Nanobody mutations at the surface of a MoxR-like ATPase

A methionine on one of the target's helices is the most distinctive residue of this site, with side chains from the starting nanobody's CDR1, CDR2 and framework all gathered around it. The target is a MoxR-like ATPase from Bacteroidota, possibly a single domain of it. All structures and changes in binding described here come from computation, and none from laboratory measurement.

Target sequence: MVSKIIVEQHLLKYIAELIVATRSNRFLYLGASPRASISILKASKAFAAMAGRDFVTPEDIKRAVTPVLHHRVIVTPEREMEGVTSKQIINQIIETVEIPR

Starting nanobody: QVQLVESGGGLVQAGGSLRLSCAASGYTDGIIYMGWFRQAPGKEREGVAAMIIGDGSPLYADSVKGRFTISRDKGKNTVYLQMDSLKPEDTATYYCAALIGGPDDEVYEQWGQGTQVTVSS

Modelled complex:
Amino acid sequence: MVSKIIVEQHLLKYIAELIVATRSNRFLYLGASPRASISILKASKAFAAMAGRDFVTPEDIKRAVTPVLHHRVIVTPEREMEGVTSKQIINQIIETVEIPR
Amino acid sequence: QVQLVESGGGLVQAGGSLRLSCAASGYTDGIIYMGWFRQAPGKEREGVAAMIIGDGSPLYADSVKGRFTISRDKGKNTVYLQMDSLKPEDTATYYCAALIGGPDDEVYEQWGQGTQVTVSS
Repeated sequence: MVSKIIVEQHLLKYIAELIVATRSNRFLYLGASPRASISILKASKAFAAMAGRDFVTPEDIKRAVTPVLHHRVIVTPEREMEGVTSKQIINQIIETVEIPR
Repeated sequence: QVQLVESGGGLVQAGGSLRLSCAASGYTDGIIYMGWFRQAPGKEREGVAAMIIGDGSPLYADSVKGRFTISRDKGKNTVYLQMDSLKPEDTATYYCAALIGGPDDEVYEQWGQGTQVTVSS
């Protein structure tokens, strides 16, 4: 069951830092709520279970971020008119936020 | 509500091939992945393969890498599992599963009814 999947503390911190990054990103009018971190965690555990692991990896989290968050952020009107999508911005955040030690 | 219908199971000799399909219907907008778990008698249900819907990338359990291939029909909410080089240890009930992200921050799993795959030696 996904509830038995191990998540190390530094990965919980990584999820929190991703959420914080959405809230400080200048292309986002509204970032993700802290509650979205629970959804990322659940999705990450599901990816781990699908792979036959009992622990979450950074790749599980990276895979979960965009599909969970793209409905939970709002792009600024200026960037939206330029055709910038929430998925693009979230992918940039994933590429820039470092995994904590 | 999401409904999942799997098909394509059956009996095959070791070394043979089968192709499973899973069609999603209903409210499919929130699907994060579609894929398969399997359960042999007396064993825990285990992941097999999934298709991440947003970018089309696959995820495989180590035990099936190189032998199984997951794919999707872009025009439909259907994924396929091509199972090649089948071994008796692949014998199991295969369940289609979807991970769904709901609008209220809920993430949940939806399951099909299962299809039997039997690989004889």

Numbering is sequential along each chain and follows no antibody scheme. The methionine is target M50, which shares a nonpolar patch with A43, A46 and F47. The nanobody's CDR3 extends toward the more polar target residues S39, K42 and R72. Each mutant is made from the running best, initially the starting nanobody, and compared with it.

Mutant 1. V107I counts as a loser for predicted binding. In CDR3, V107 rests against target S39 and K42, whereas the isoleucine mutant has no reliable docked position. Isoleucine is only one methylene larger, which suggests a close fit against this helix.

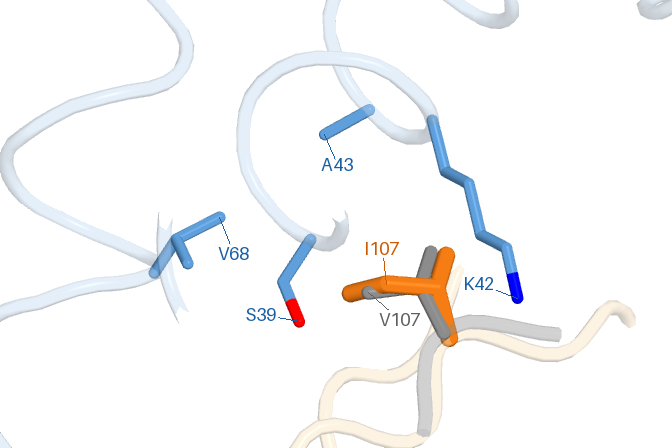
V107I beside target S39, K42, A43 and V68, with the old side chain in gray, the new one in orange and target residues in blue. These views use one predicted model apiece and draw its polar contacts as dashes; the description keeps to bonds found in a majority of the models.

Mutant 2. Predicted binding strength for I32E is lower than for the running best. I32, in CDR1, lies against the rings of target F47 and P67, and with glutamate the complex cannot be modelled with confidence. A carboxylate here would probably give up water without gaining a partner for its charge.

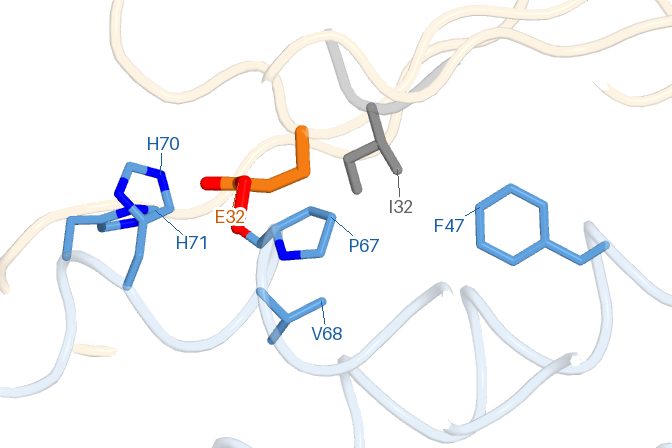
I32E near target F47, P67, V68, H70 and H71.

Mutant 3. A50K is flagged as a possible loss of predicted affinity. The methyl group of the binder's A50, in CDR2, touches target M50, while lysine leaves the binding mode uncertain. A long side chain likely finds little room where the two proteins meet so closely.

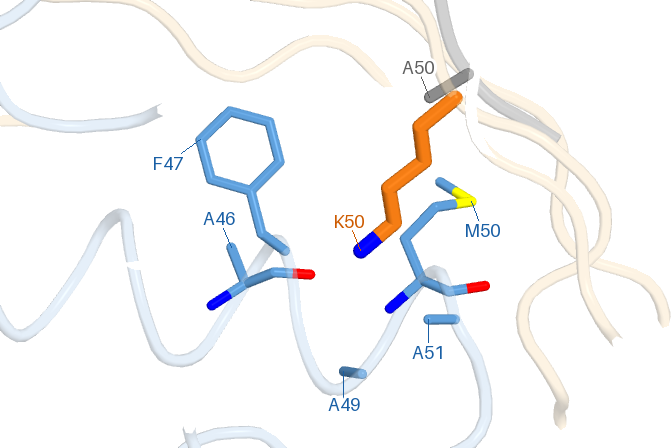
A50K overlaid on the earlier design's pose, near target A46, F47, A49, M50 and A51.

Mutant 4. D105F shows a large gain in computed affinity. In CDR3, D105 forms a salt bridge with target R72 and a backbone hydrogen bond to target S39. Phenylalanine gives up the salt bridge, keeps the hydrogen bond and lies against target S33, R35, A36 and R72. Binder D104 also gains a salt bridge to target R35, and binder V107 reaches target A43. Arginines offer flat faces and aliphatic stems as well as charge, so covering them with a ring plausibly outweighs an exposed ion pair. This mutant becomes the running best.

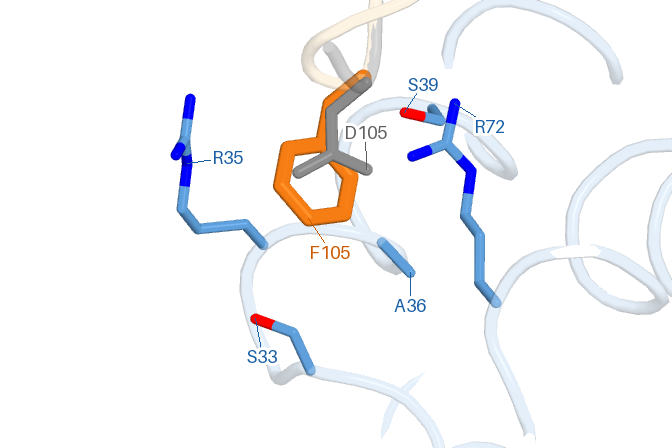
D105F among target S33, R35, A36, S39 and R72.

Mutant 5. I32T is a heavy loser for predicted binding. Isoleucine covers target F47 and P67, but threonine yields no dependable model of the complex. Threonine keeps the branching while being smaller and polar. Together with I32E, this implies that the position needs hydrophobic bulk.

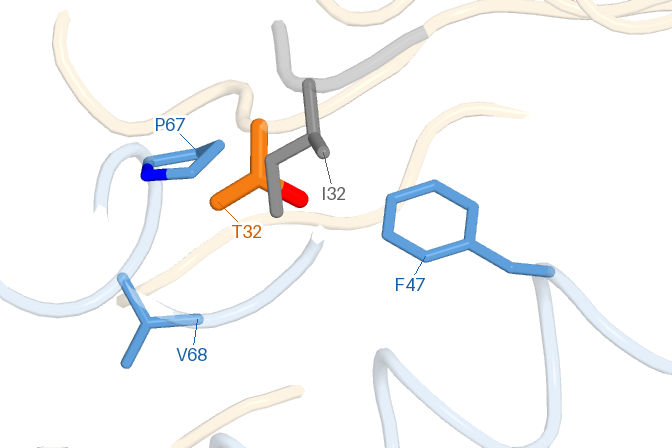
I32T near target F47, P67 and V68.

Mutant 6. Modelled binding for L59Q is weaker than for the running best. The CDR2 leucine leans on target M50, and glutamine trades that contact for a hydrogen bond to target R63. A polar bond that competes with water apparently does not repay the lost cover on the methionine.

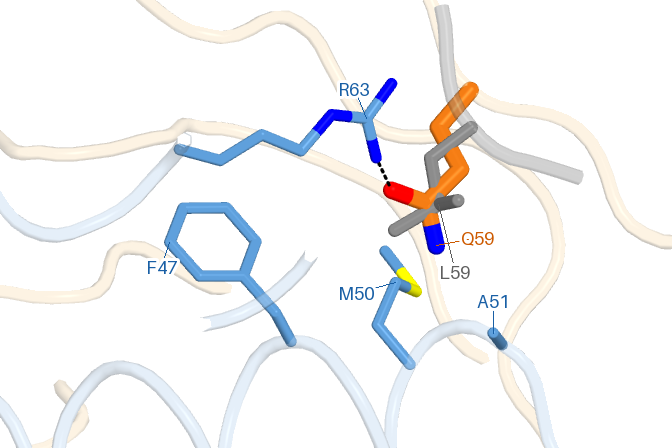
L59Q with target F47, M50, A51 and R63.

Mutant 7. D104E registers as probably neutral for predicted affinity. The salt bridge from this CDR3 aspartate to target R35 gives way to a backbone hydrogen bond with the same residue. Elsewhere, binder F105 loses contact with R35 and binder F37 picks up target A49. These shifts may cancel, or each may matter little. The running best keeps D104.

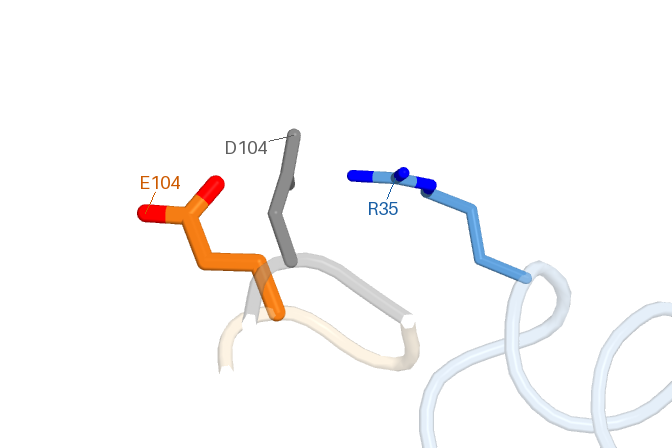
D104E beside target R35.

Mutant 8. D104Q shows essentially no change in computed affinity. Glutamine loses the salt bridge to target R35 and makes no persistent contact in its place. The ion pair therefore seems to contribute little, and the mutation is not carried forward.

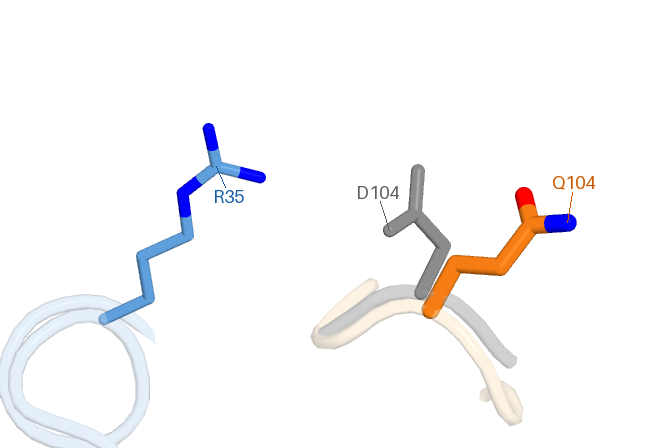
D104Q beside target R35.

Mutant 9. A50Y loses by a wide margin in predicted binding. Alanine sits against target M50, whereas the tyrosine mutant cannot be placed reliably on the target. Since a charged chain and an aromatic ring both fare poorly here, size is the likeliest shared cause.

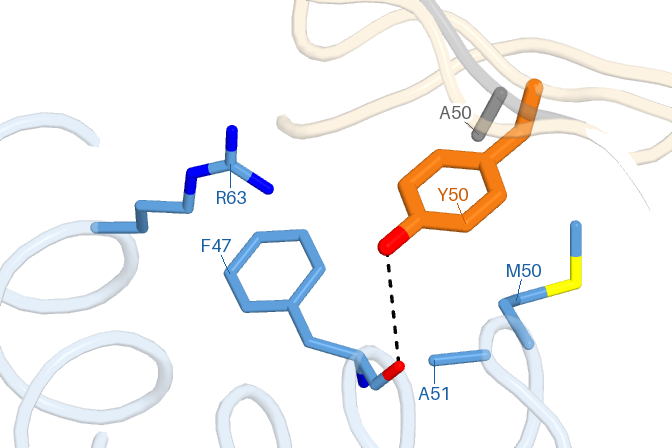
A50Y near target F47, M50, A51 and R63.

Mutant 10. Expected binding strength for Y33Q falls below that of the running best. The CDR1 tyrosine spans target A46, F47 and M50, of which glutamine retains only F47. Binder L59 also loses target M50, and binder V107 loses target A43. In exchange, binder F37 touches target A49, and binder G47 and V48 form backbone-to-backbone hydrogen bonds with target A49 and M50, respectively. The nanobody appears to settle differently without the ring, and the new bonds do not seem to compensate.

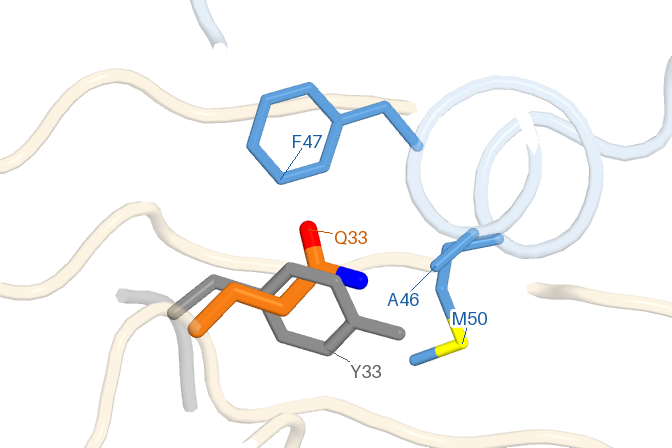
Y33Q against target A46, F47 and M50.

Mutant 11. V107R is flagged for a large predicted drop in affinity. Valine now fits against target S39, K42 and A43, and arginine leaves no trustworthy docked structure. Its length probably crowds the helix, and its positive charge near K42 may add to the cost.

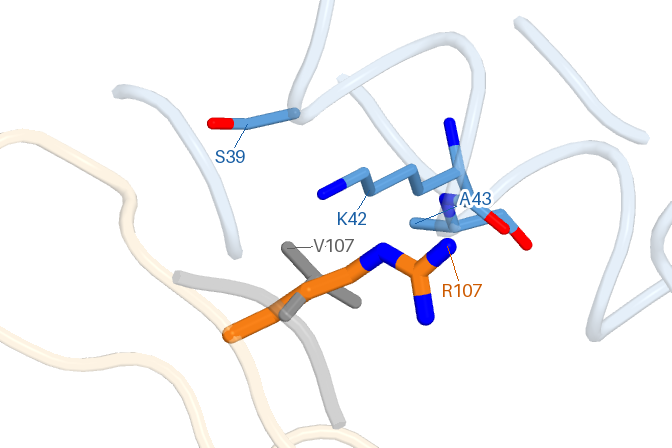
V107R overlaid on the earlier design's pose, near target S39, K42 and A43.

Mutant 12. V107F shows a large loss in computed affinity. Valine's contacts with target S39, K42 and A43 again give way to an uncertain binding mode. Phenylalanine is uncharged, so charge cannot be the general explanation. Isoleucine, arginine and phenylalanine are all larger than valine, which points to limited space.

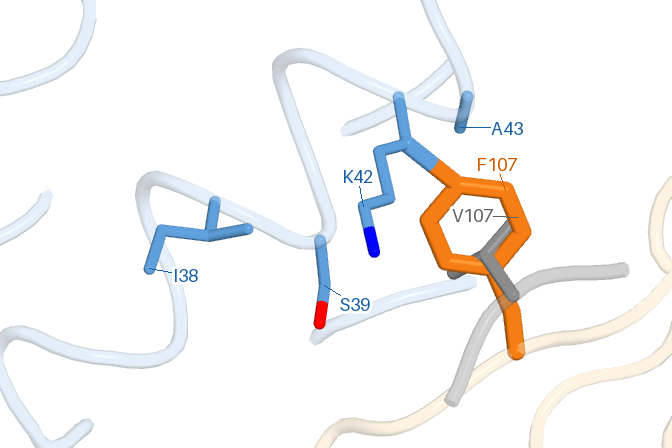
V107F near target I38, S39, K42 and A43.

Mutant 13. G54I counts as a winner for predicted binding. The CDR2 glycine has no lasting contact with the target, whereas isoleucine reaches target T66, P67, H70 and K87. It presumably buries unused surface, including the proline ring and the nonpolar parts of its neighbours, and so extends the patch held by binder I32. The mutation joins D105F in the running best.

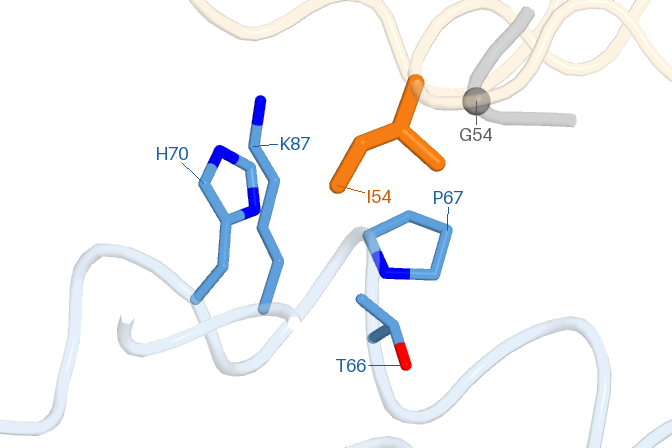
G54I among target T66, P67, H70 and K87.

Mutant 14. Predicted binding strength for E109F is higher than for the running best. The CDR3 glutamate only grazes target M1 and A46, while phenylalanine sits against target V2 and A46. Binder Y33 regains contact with A46 and adds a hydrogen bond to its backbone, and binder F37 gains target A49. A ring likely suits these nonpolar residues better than a carboxylate does, and may help seat the neighbouring aromatics. The mutation is carried forward.

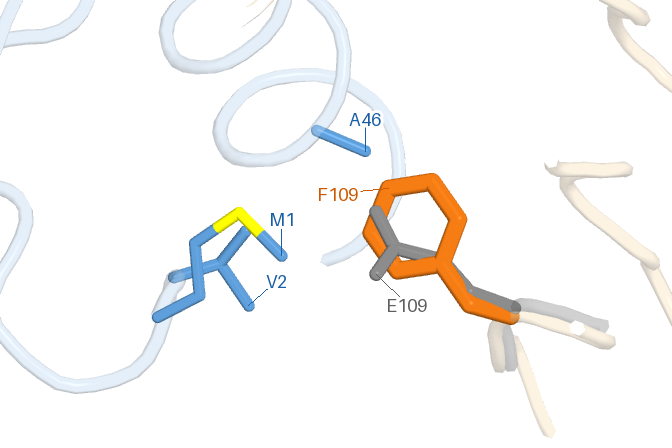
E109F with target M1, V2 and A46.

Mutant 15. L99R is flagged for a steep fall in predicted affinity. In CDR3, L99 covers target A43 and A46. With arginine the nanobody docks differently, and the new side chain lies against target E80 in a salt bridge. The alanines offer nothing to a charge, so the new ion pair probably reflects displacement from a better position.

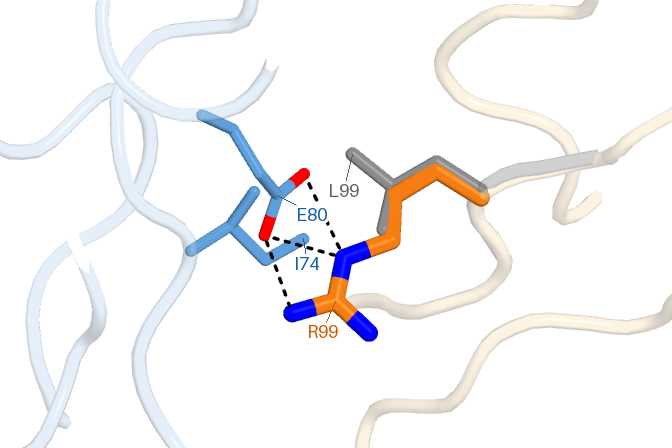
L99R with target I74 and E80, the earlier binder overlaid on the mutant's pose.

Mutant 16. L99A shows a large loss in modelled affinity. Leucine's contact with target A43 and A46 is replaced by a complex that cannot be confidently placed. Small target side chains leave space for the binder to fill, and alanine is probably too short to do so.

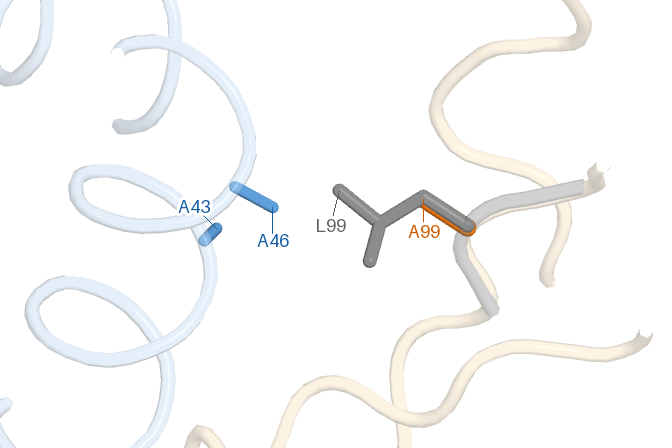
L99A overlaid on the earlier design's pose, near target A43 and A46.

Mutant 17. L99M is also a heavy loser for predicted binding. Methionine resembles leucine in size and hydrophobicity, yet gives no reliable fit over target A43 and A46. The contacts do not explain so large an effect. Taken with arginine and alanine, the result suggests that leucine's branched shape matters.

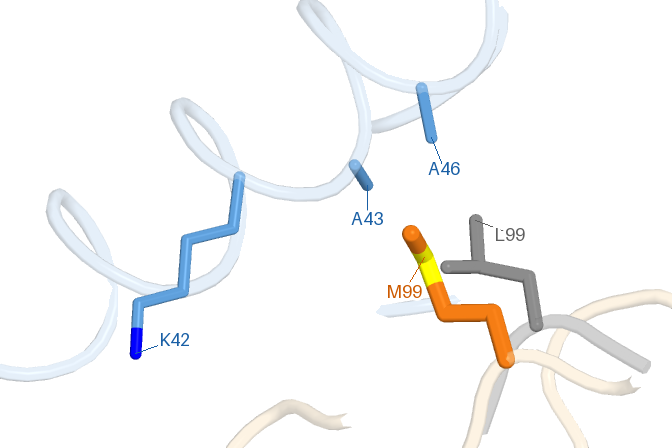
L99M near target K42, A43 and A46.

Mutant 18. Predicted binding strength for D104Y is about level with the running best. By this stage D104 only brushes target R35, and tyrosine makes similarly faint contact with target R72. The position seems to lie at the edge of the interface, consistent with the neutral results for glutamate and glutamine. Aspartate is retained.

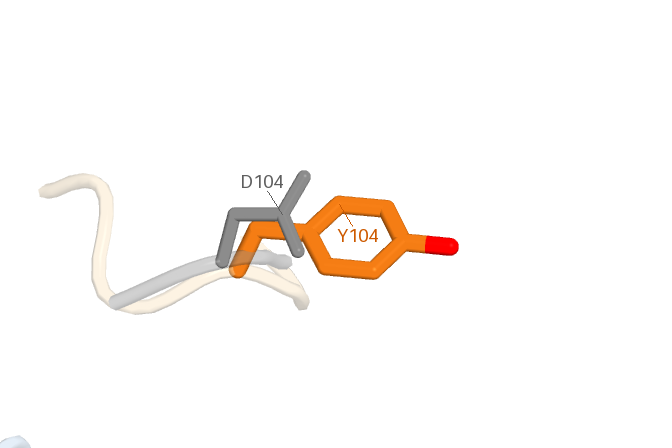
D104Y, with no target residue close enough to be drawn.

The best design overall is mutant 14, which carries G54I, D105F and E109F. Its interface is modelled with confidence, and its predicted binding is far stronger than that of the starting nanobody.

Final nanobody: QVQLVESGGGLVQAGGSLRLSCAASGYTDGIIYMGWFRQAPGKEREGVAAMIIIDGSPLYADSVKGRFTISRDKGKNTVYLQMDSLKPEDTATYYCAALIGGPDFEVYFQWGQGTQVTVSS

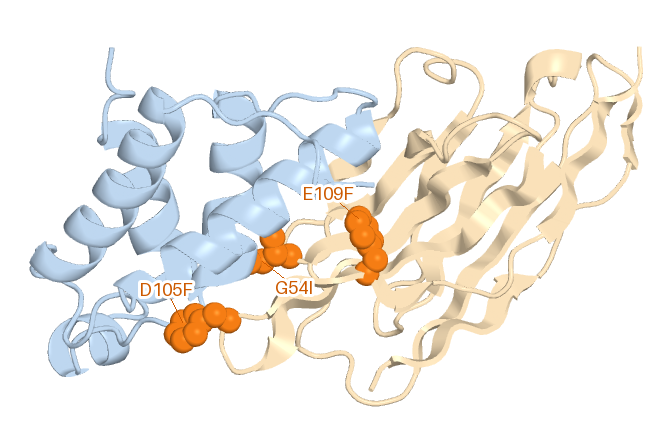
The final complex, with the target in pale blue, the binder in pale orange and side chains that differ from the start as orange spheres.

The predictions favor a binder that covers the target's helical surface with closely fitted hydrophobic side chains. At the centre, they favor an aromatic residue at binder position 33 over target A46, F47 and M50, with a small residue at 50 and leucine at 59 against the methionine. They also favor isoleucine at binder position 32 on target F47 and P67, leucine at 99 on target A43 and A46, and compact valine at 107 against target S39, K42 and A43. Binder F37 and I52 contribute contacts but are untested.

Around this core, the predictions favor added nonpolar surface: isoleucine at binder position 54 beside target P67 and H70, phenylalanine at 105 against target R35 and R72, and phenylalanine at 109 against target V2 and A46. Binder position 104 tolerates each substitution tried without benefit. The changes to avoid, on these predictions, are larger side chains at binder positions 50 and 107, polar or charged replacements at 32, 33 and 59, and departures from leucine at 99, even when they bring a new hydrogen bond or salt bridge.